Scientist: The target is the serine protein kinase RIO from Thermoprotei, possibly a single domain of it: MVKLVEKIRMELNKHEIELLDIYRYNSSKGSGRTYDTFRVAYGGNVFLVKFDKVKEAMSLDEIVKRIVEEVGAK

The starting binder is a nanobody, numbered sequentially along its chain: QVQLQESGGGLVQAGGSLRLSCAASGTISSDDIMGWYRQAPGKERELVAGIIRSHYKFYADSVKGRFTISRDNAKNTVYLQMNSLKPEDTAVYYCAVQRFFGVRSGRGDYYWGQGTQVTVSS

Where does it sit?

Colleague: Mainly on the target's strands, around L20, Y23, Y25, R39 and the stretch from N45 to K50, with helix residues R66 and E70 nearby. All the structures here are computed, and every outcome is a prediction rather than a measured affinity.

Scientist: The first round mutates the binder with D31V/F100V. What happens?

Colleague: It is predicted to bind worse. In CDR1, D31 hydrogen-bonds to target Y25 and, through its backbone, to R39, while F100 in CDR3 rests on target L48. Valine offers neither a polar side chain nor the ring's reach, but the variant has no reliable pose to show which loss matters.

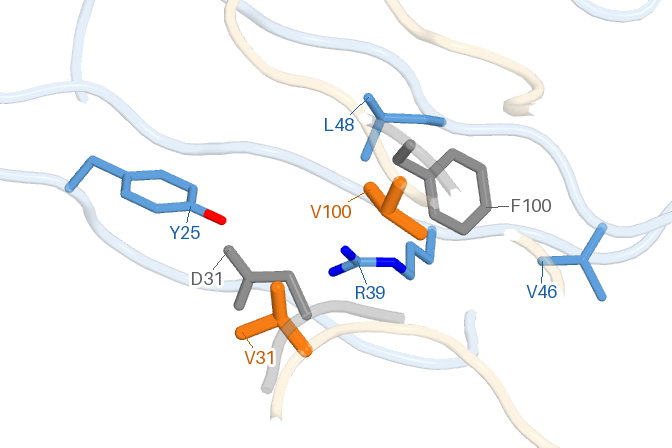
D31V/F100V near target Y25, R39, V46 and L48, with old side chains gray, new ones orange and target residues blue. Only one of the repeated predictions is pictured each time, with dashes for its possible hydrogen bonds; the discussion ignores those that don't recur across predictions.

Scientist: What about Y56M/Q98D?

Colleague: The modelled interaction gets weaker. Y56 in CDR2 lies against target D21, and Q98 in CDR3 hydrogen-bonds to the backbone of target V46. Aspartate is shorter and normally cannot donate a hydrogen bond, which might hurt, though the new placement is uncertain.

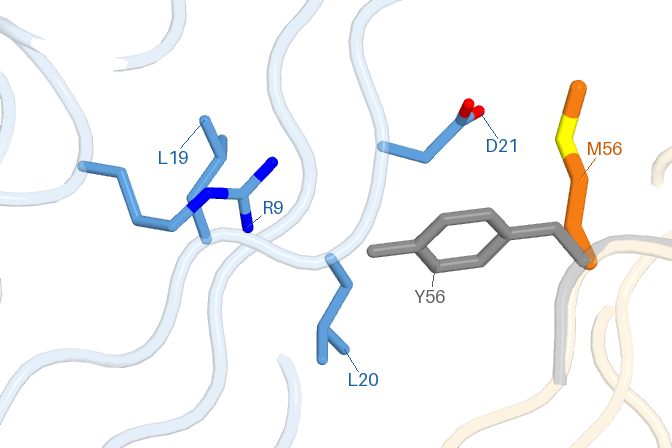
Y56M with target R9, L19, L20 and D21.

Scientist: And G106P/R107Y, both in CDR3?

Colleague: That pair is predicted to bind worse, with no dependable pose. G106 makes a backbone-to-backbone hydrogen bond with target L48, and R107 lies across target N45 and F47. Proline lacks a backbone NH and restricts the chain, so it plausibly disturbs that pairing.

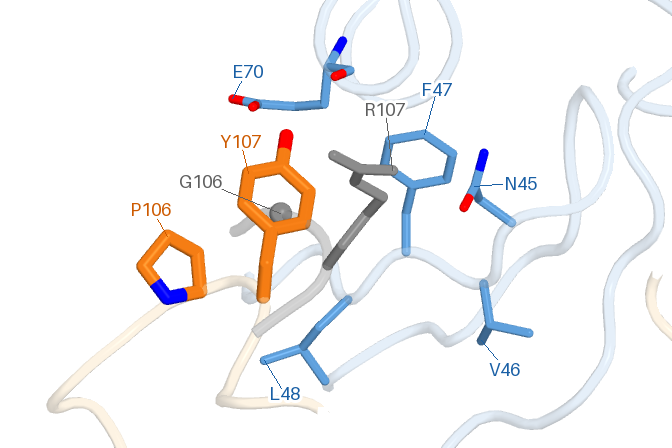
G106P/R107Y beside target N45, F47, L48 and E70.

Scientist: How does I33V/G106Q fare?

Colleague: Predicted binding weakens, and the model cannot place it with confidence. I33 in CDR1 touches target R39 and V46, and valine is one carbon smaller. Glutamine keeps the NH at 106 but adds bulk, so the pairing with target L48 may need glycine's small size or flexibility.

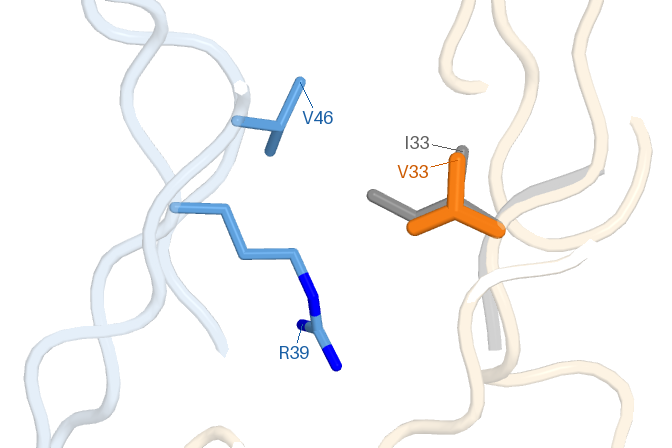
I33V next to target R39 and V46.

Scientist: Next is Q98W/F100L.

Colleague: This gives a weaker modelled interaction. Tryptophan puts a large ring where glutamine bonds to the backbone of target V46, while leucine removes the ring against target L48. Crowding and lost packing are both possible, but no trustworthy pose emerges.

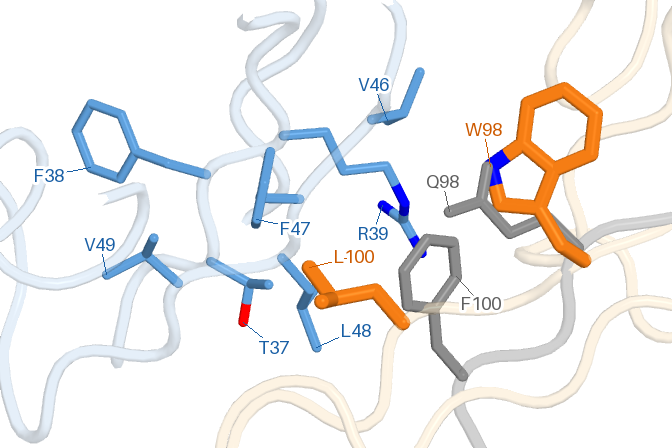
Q98W/F100L among target R39, V46, F47 and L48.

Scientist: What does Y56K/R107Y do?

Colleague: It is predicted to bind worse, so the parent sequence remains the starting design. Lysine might seem to suit target D21, but it costs a packing ring, and tyrosine replaces the long, charged arginine on target N45 and F47. With the pose unresolved, no new salt bridge can be claimed.

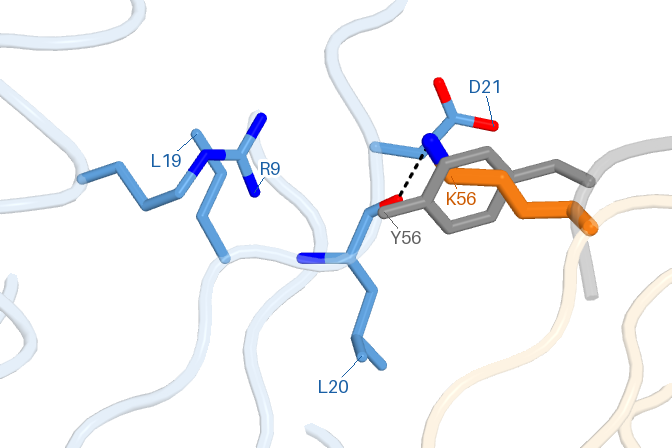
Y56K near target R9, L20 and D21.

Scientist: And D31I/F101D?

Colleague: The modelled interaction gets stronger, and both mutations enter the parent sequence. Neither I31 nor CDR3 position 101, before or after, holds a steady target contact. Instead the pose shifts: binder D32 gains a salt bridge to target R39 and packs against R39 and V46, while binder S105 loses its packing on target E70. The benefit may therefore be indirect.

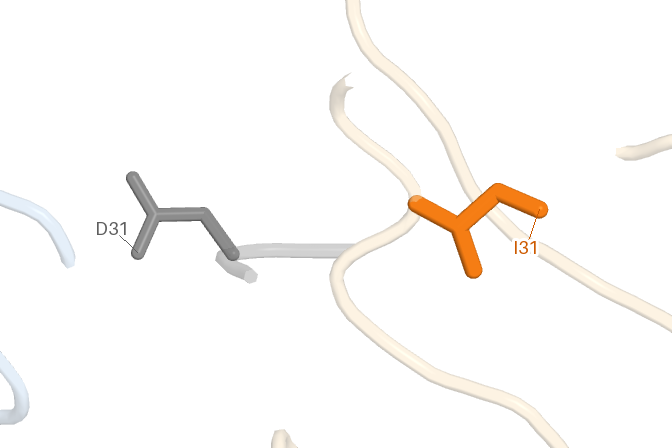
D31I, with no target residue close enough to be drawn.

Scientist: From that parent sequence, what about D32R/G106T?

Colleague: It is predicted to bind far worse and has no credible pose. Arginine replaces D32's salt bridge partner charge with one that should repel target R39. Threonine adds a branched side chain at G106, whose backbone bonds to target L48 and E70. Either could be damaging.

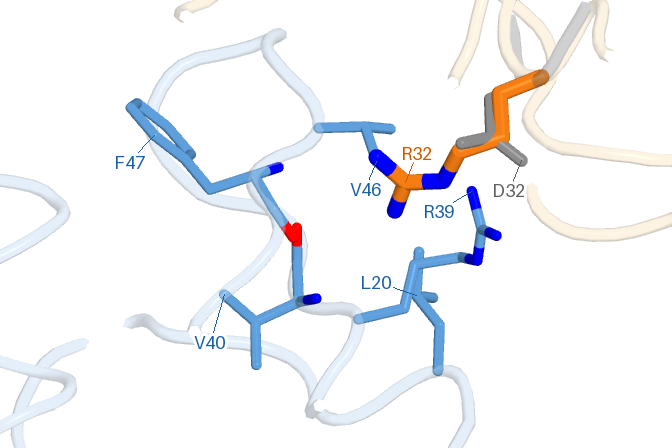
D32R with target L20, R39 and V46.

Scientist: How about F100Y/Y110A?

Colleague: The modelled interaction becomes much weaker, and the placement is unreliable. F100 now nestles against target V46, F47 and L48, a greasy patch that may not welcome a hydroxyl. Alanine also removes the CDR3 side chain that packs against and hydrogen-bonds to target N45.

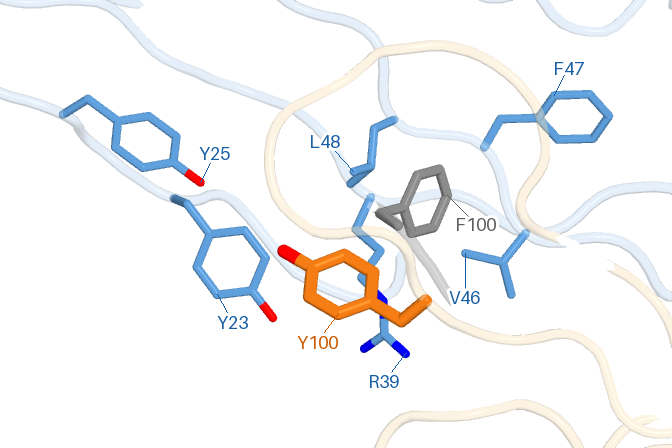
F100Y among target R39, V46, F47 and L48.

Scientist: Then Y56A/S105A?

Colleague: Worse binding is predicted. Y56 now leans on target E18, and S105 in CDR3 hydrogen-bonds to target R66 and the backbone of K50. The alanines remove a ring and a hydroxyl, which could explain the loss, although no clear pose confirms it.

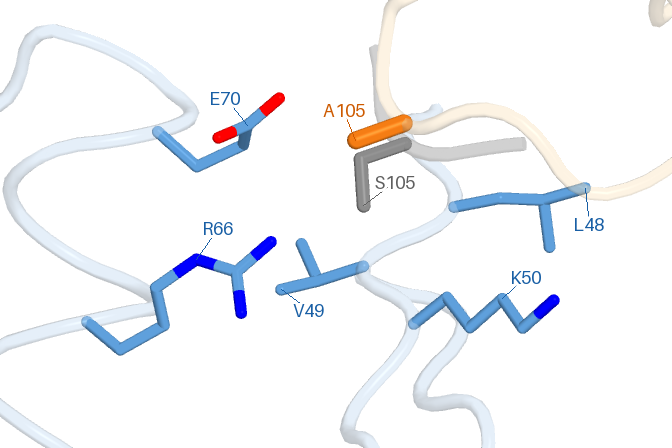
S105A near target K50, R66 and E70.

Scientist: What comes of I33V/I52T?

Colleague: The interaction weakens in the model, with no settled pose. Both isoleucines touch target V46, and I52 in CDR2 also reaches L20. Trimming the two together may leave too little cover on that hydrophobic surface, but this doesn't show that either is indispensable.

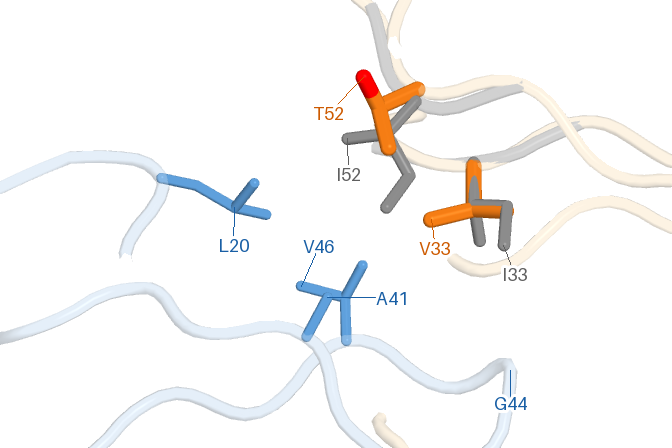
I33V/I52T beside target L20, A41 and V46.

Scientist: And S54R/Q98I?

Colleague: This is predicted to bind far better and becomes the parent sequence. Position 54 in CDR2 has no steady contact with either side chain. I98 trades glutamine's hydrogen bonds to target N45 and V46 for packing on V46. A compact hydrophobic residue may fit there better than aspartate or tryptophan, though no variant isolates it.

Elsewhere, the binder's I31 backbone bonds to target R39, I33 packs against R39, and framework Y37 bonds to the backbone of target G44. Binder D32 loses its salt bridge and packing, so that bridge appears dispensable.

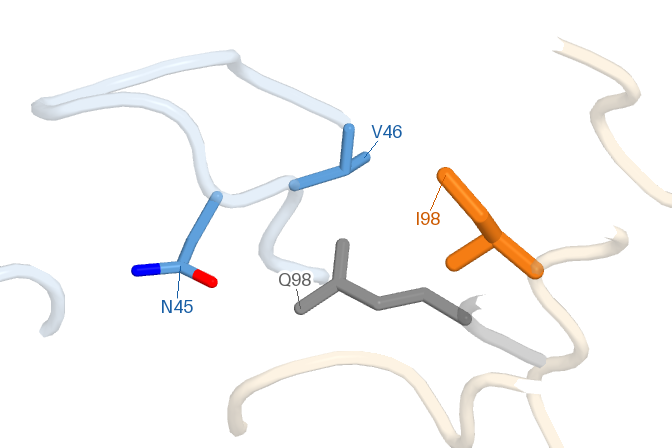
Q98I with target N45 and V46.

Scientist: What happens with I52T/G102P?

Colleague: The modelled interaction gets much stronger, and both mutations are carried forward. In CDR3, G102 only grazes target Y35, L48 and K50, whereas P102 sits against Y25. Proline packs well on aromatic rings and may also stiffen the loop. T52 merely brushes target L20 and D21, but binder R54, Y56 and F58 gain packing on target Y23, E18 and A41, respectively. Since I52T also appears in a weaker variant, its effect may depend on its neighbours.

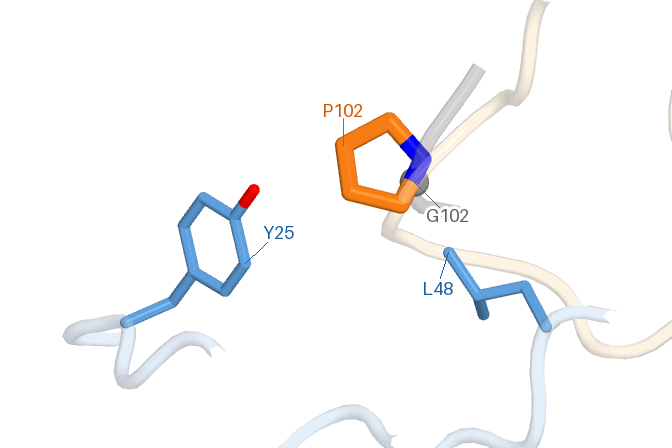
G102P near target Y25 and L48.

Scientist: Next, F58V/R107V?

Colleague: It is predicted to bind much worse, without a convincing pose. F58 in CDR2 spans target L20, A41 and V46, while R107 hydrogen-bonds to target N45 and lies along N45 and F47. Valine is probably too short for either job.

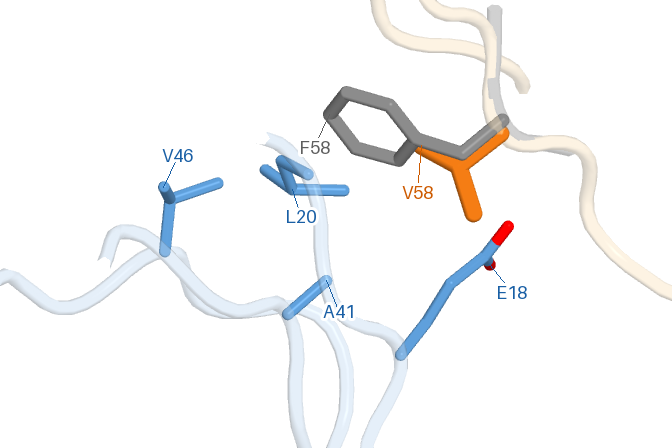
F58V among target L20, A41 and V46.

Scientist: What about I31V/R107T?

Colleague: Predicted binding is weaker. V31 keeps isoleucine's packing on target Y23 and its backbone bond to R39. T107 still touches target F47 but loses both the hydrogen bond and the packing with N45. That points toward position 107, as an inference.

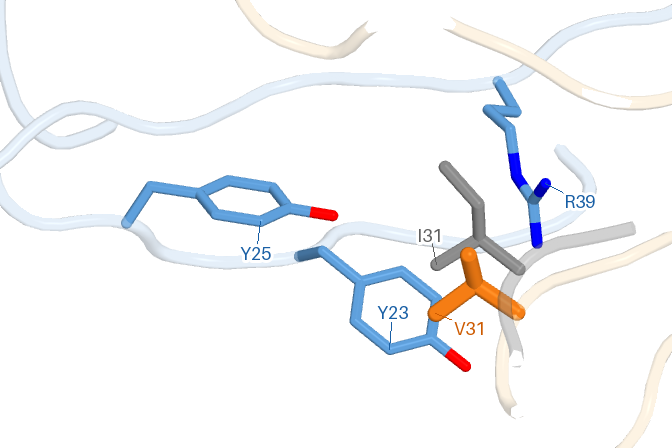
I31V with target Y23, Y25 and R39.

Scientist: And D32N/F100I?

Colleague: The modelled interaction gets far weaker. D32 makes only glancing contact with target R39, and N32 has no steady contact. I100 retains target R39 and L48 but loses V46 and F47, suggesting that the ring's breadth matters. A new salt bridge from binder R54 to target D21 and a backbone bond from binder V103 to target K50 do not compensate.

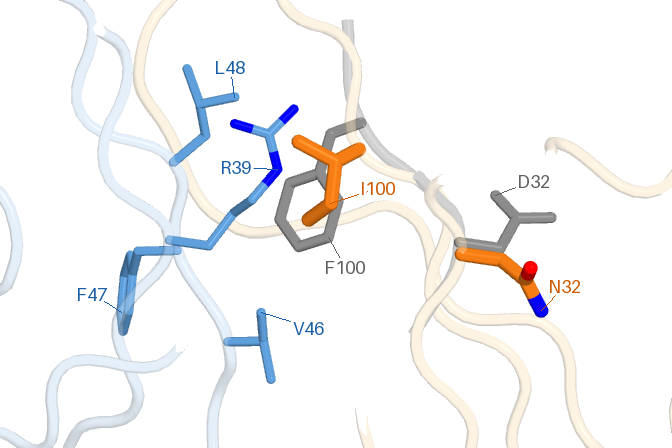
D32N/F100I beside target R39, V46, F47 and L48.

Scientist: How does I31D/I33L turn out?

Colleague: It is predicted to bind far worse, so the parent sequence stands. D31 keeps the backbone bond to target R39 but swaps packing on Y23 for a hydrogen bond to Y25, and position 33 moves from target R39 to V46. Binder D101 and P102 gain backbone bonds to target K50. However, binder Y37 and L47 lose hold of target G44, and Y56 loses its hydrogen bond to target E18. The CDR1 mutations seem to unseat distant contacts.

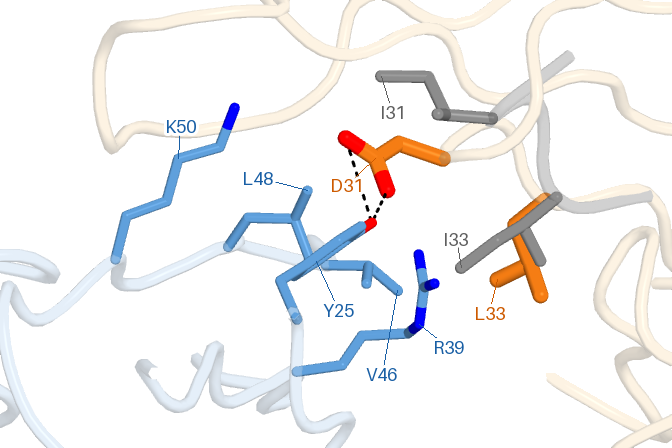
I31D/I33L near target Y25, R39 and V46.

Scientist: Which design is best overall?

Colleague: The one carrying D31I/I52T/S54R/Q98I/F101D/G102P, which has a confident modelled interface and is predicted to bind far better than the start: QVQLQESGGGLVQAGGSLRLSCAASGTISSIDIMGWYRQAPGKERELVAGITRRHYKFYADSVKGRFTISRDNAKNTVYLQMNSLKPEDTAVYYCAVIRFDPVRSGRGDYYWGQGTQVTVSS

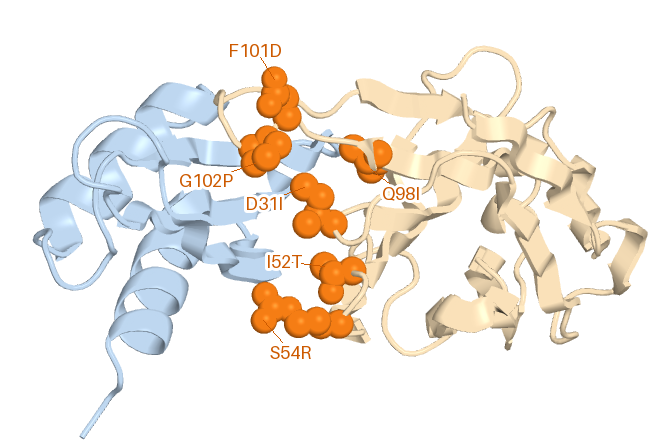
The final complex, with the target pale blue, the binder pale orange and side chains that differ from the start as orange spheres.

Scientist: So what does this target want from a binder?

Colleague: The predictions favor a CDR3 that pairs with the target's strand, with the backbones of binder G106 and G108 bonding to target L48 and V46. Around that pairing, they favor a hydroxyl at binder 105 by target K50 and R66, a long arginine at 107 across target N45 and F47, and tyrosine at 110.

They also favor hydrophobic cover for target V46 and its neighbours, from phenylalanines at binder 58 and 100 and isoleucine at 98. At the edges, binder I31 and R54 meet target Y23, I33 meets R39, P102 meets Y25, and Y56 meets E18 and L20, while framework Y37 and L47 hold target G44.

Mutations always come in pairs here, so individual preferences remain inferences. With that caution, the predictions argue against replacing G106, F100, R107, Y56 or I33, shrinking F58, putting aspartate or tryptophan at 98, or giving up hydrophobic packing for an extra polar contact.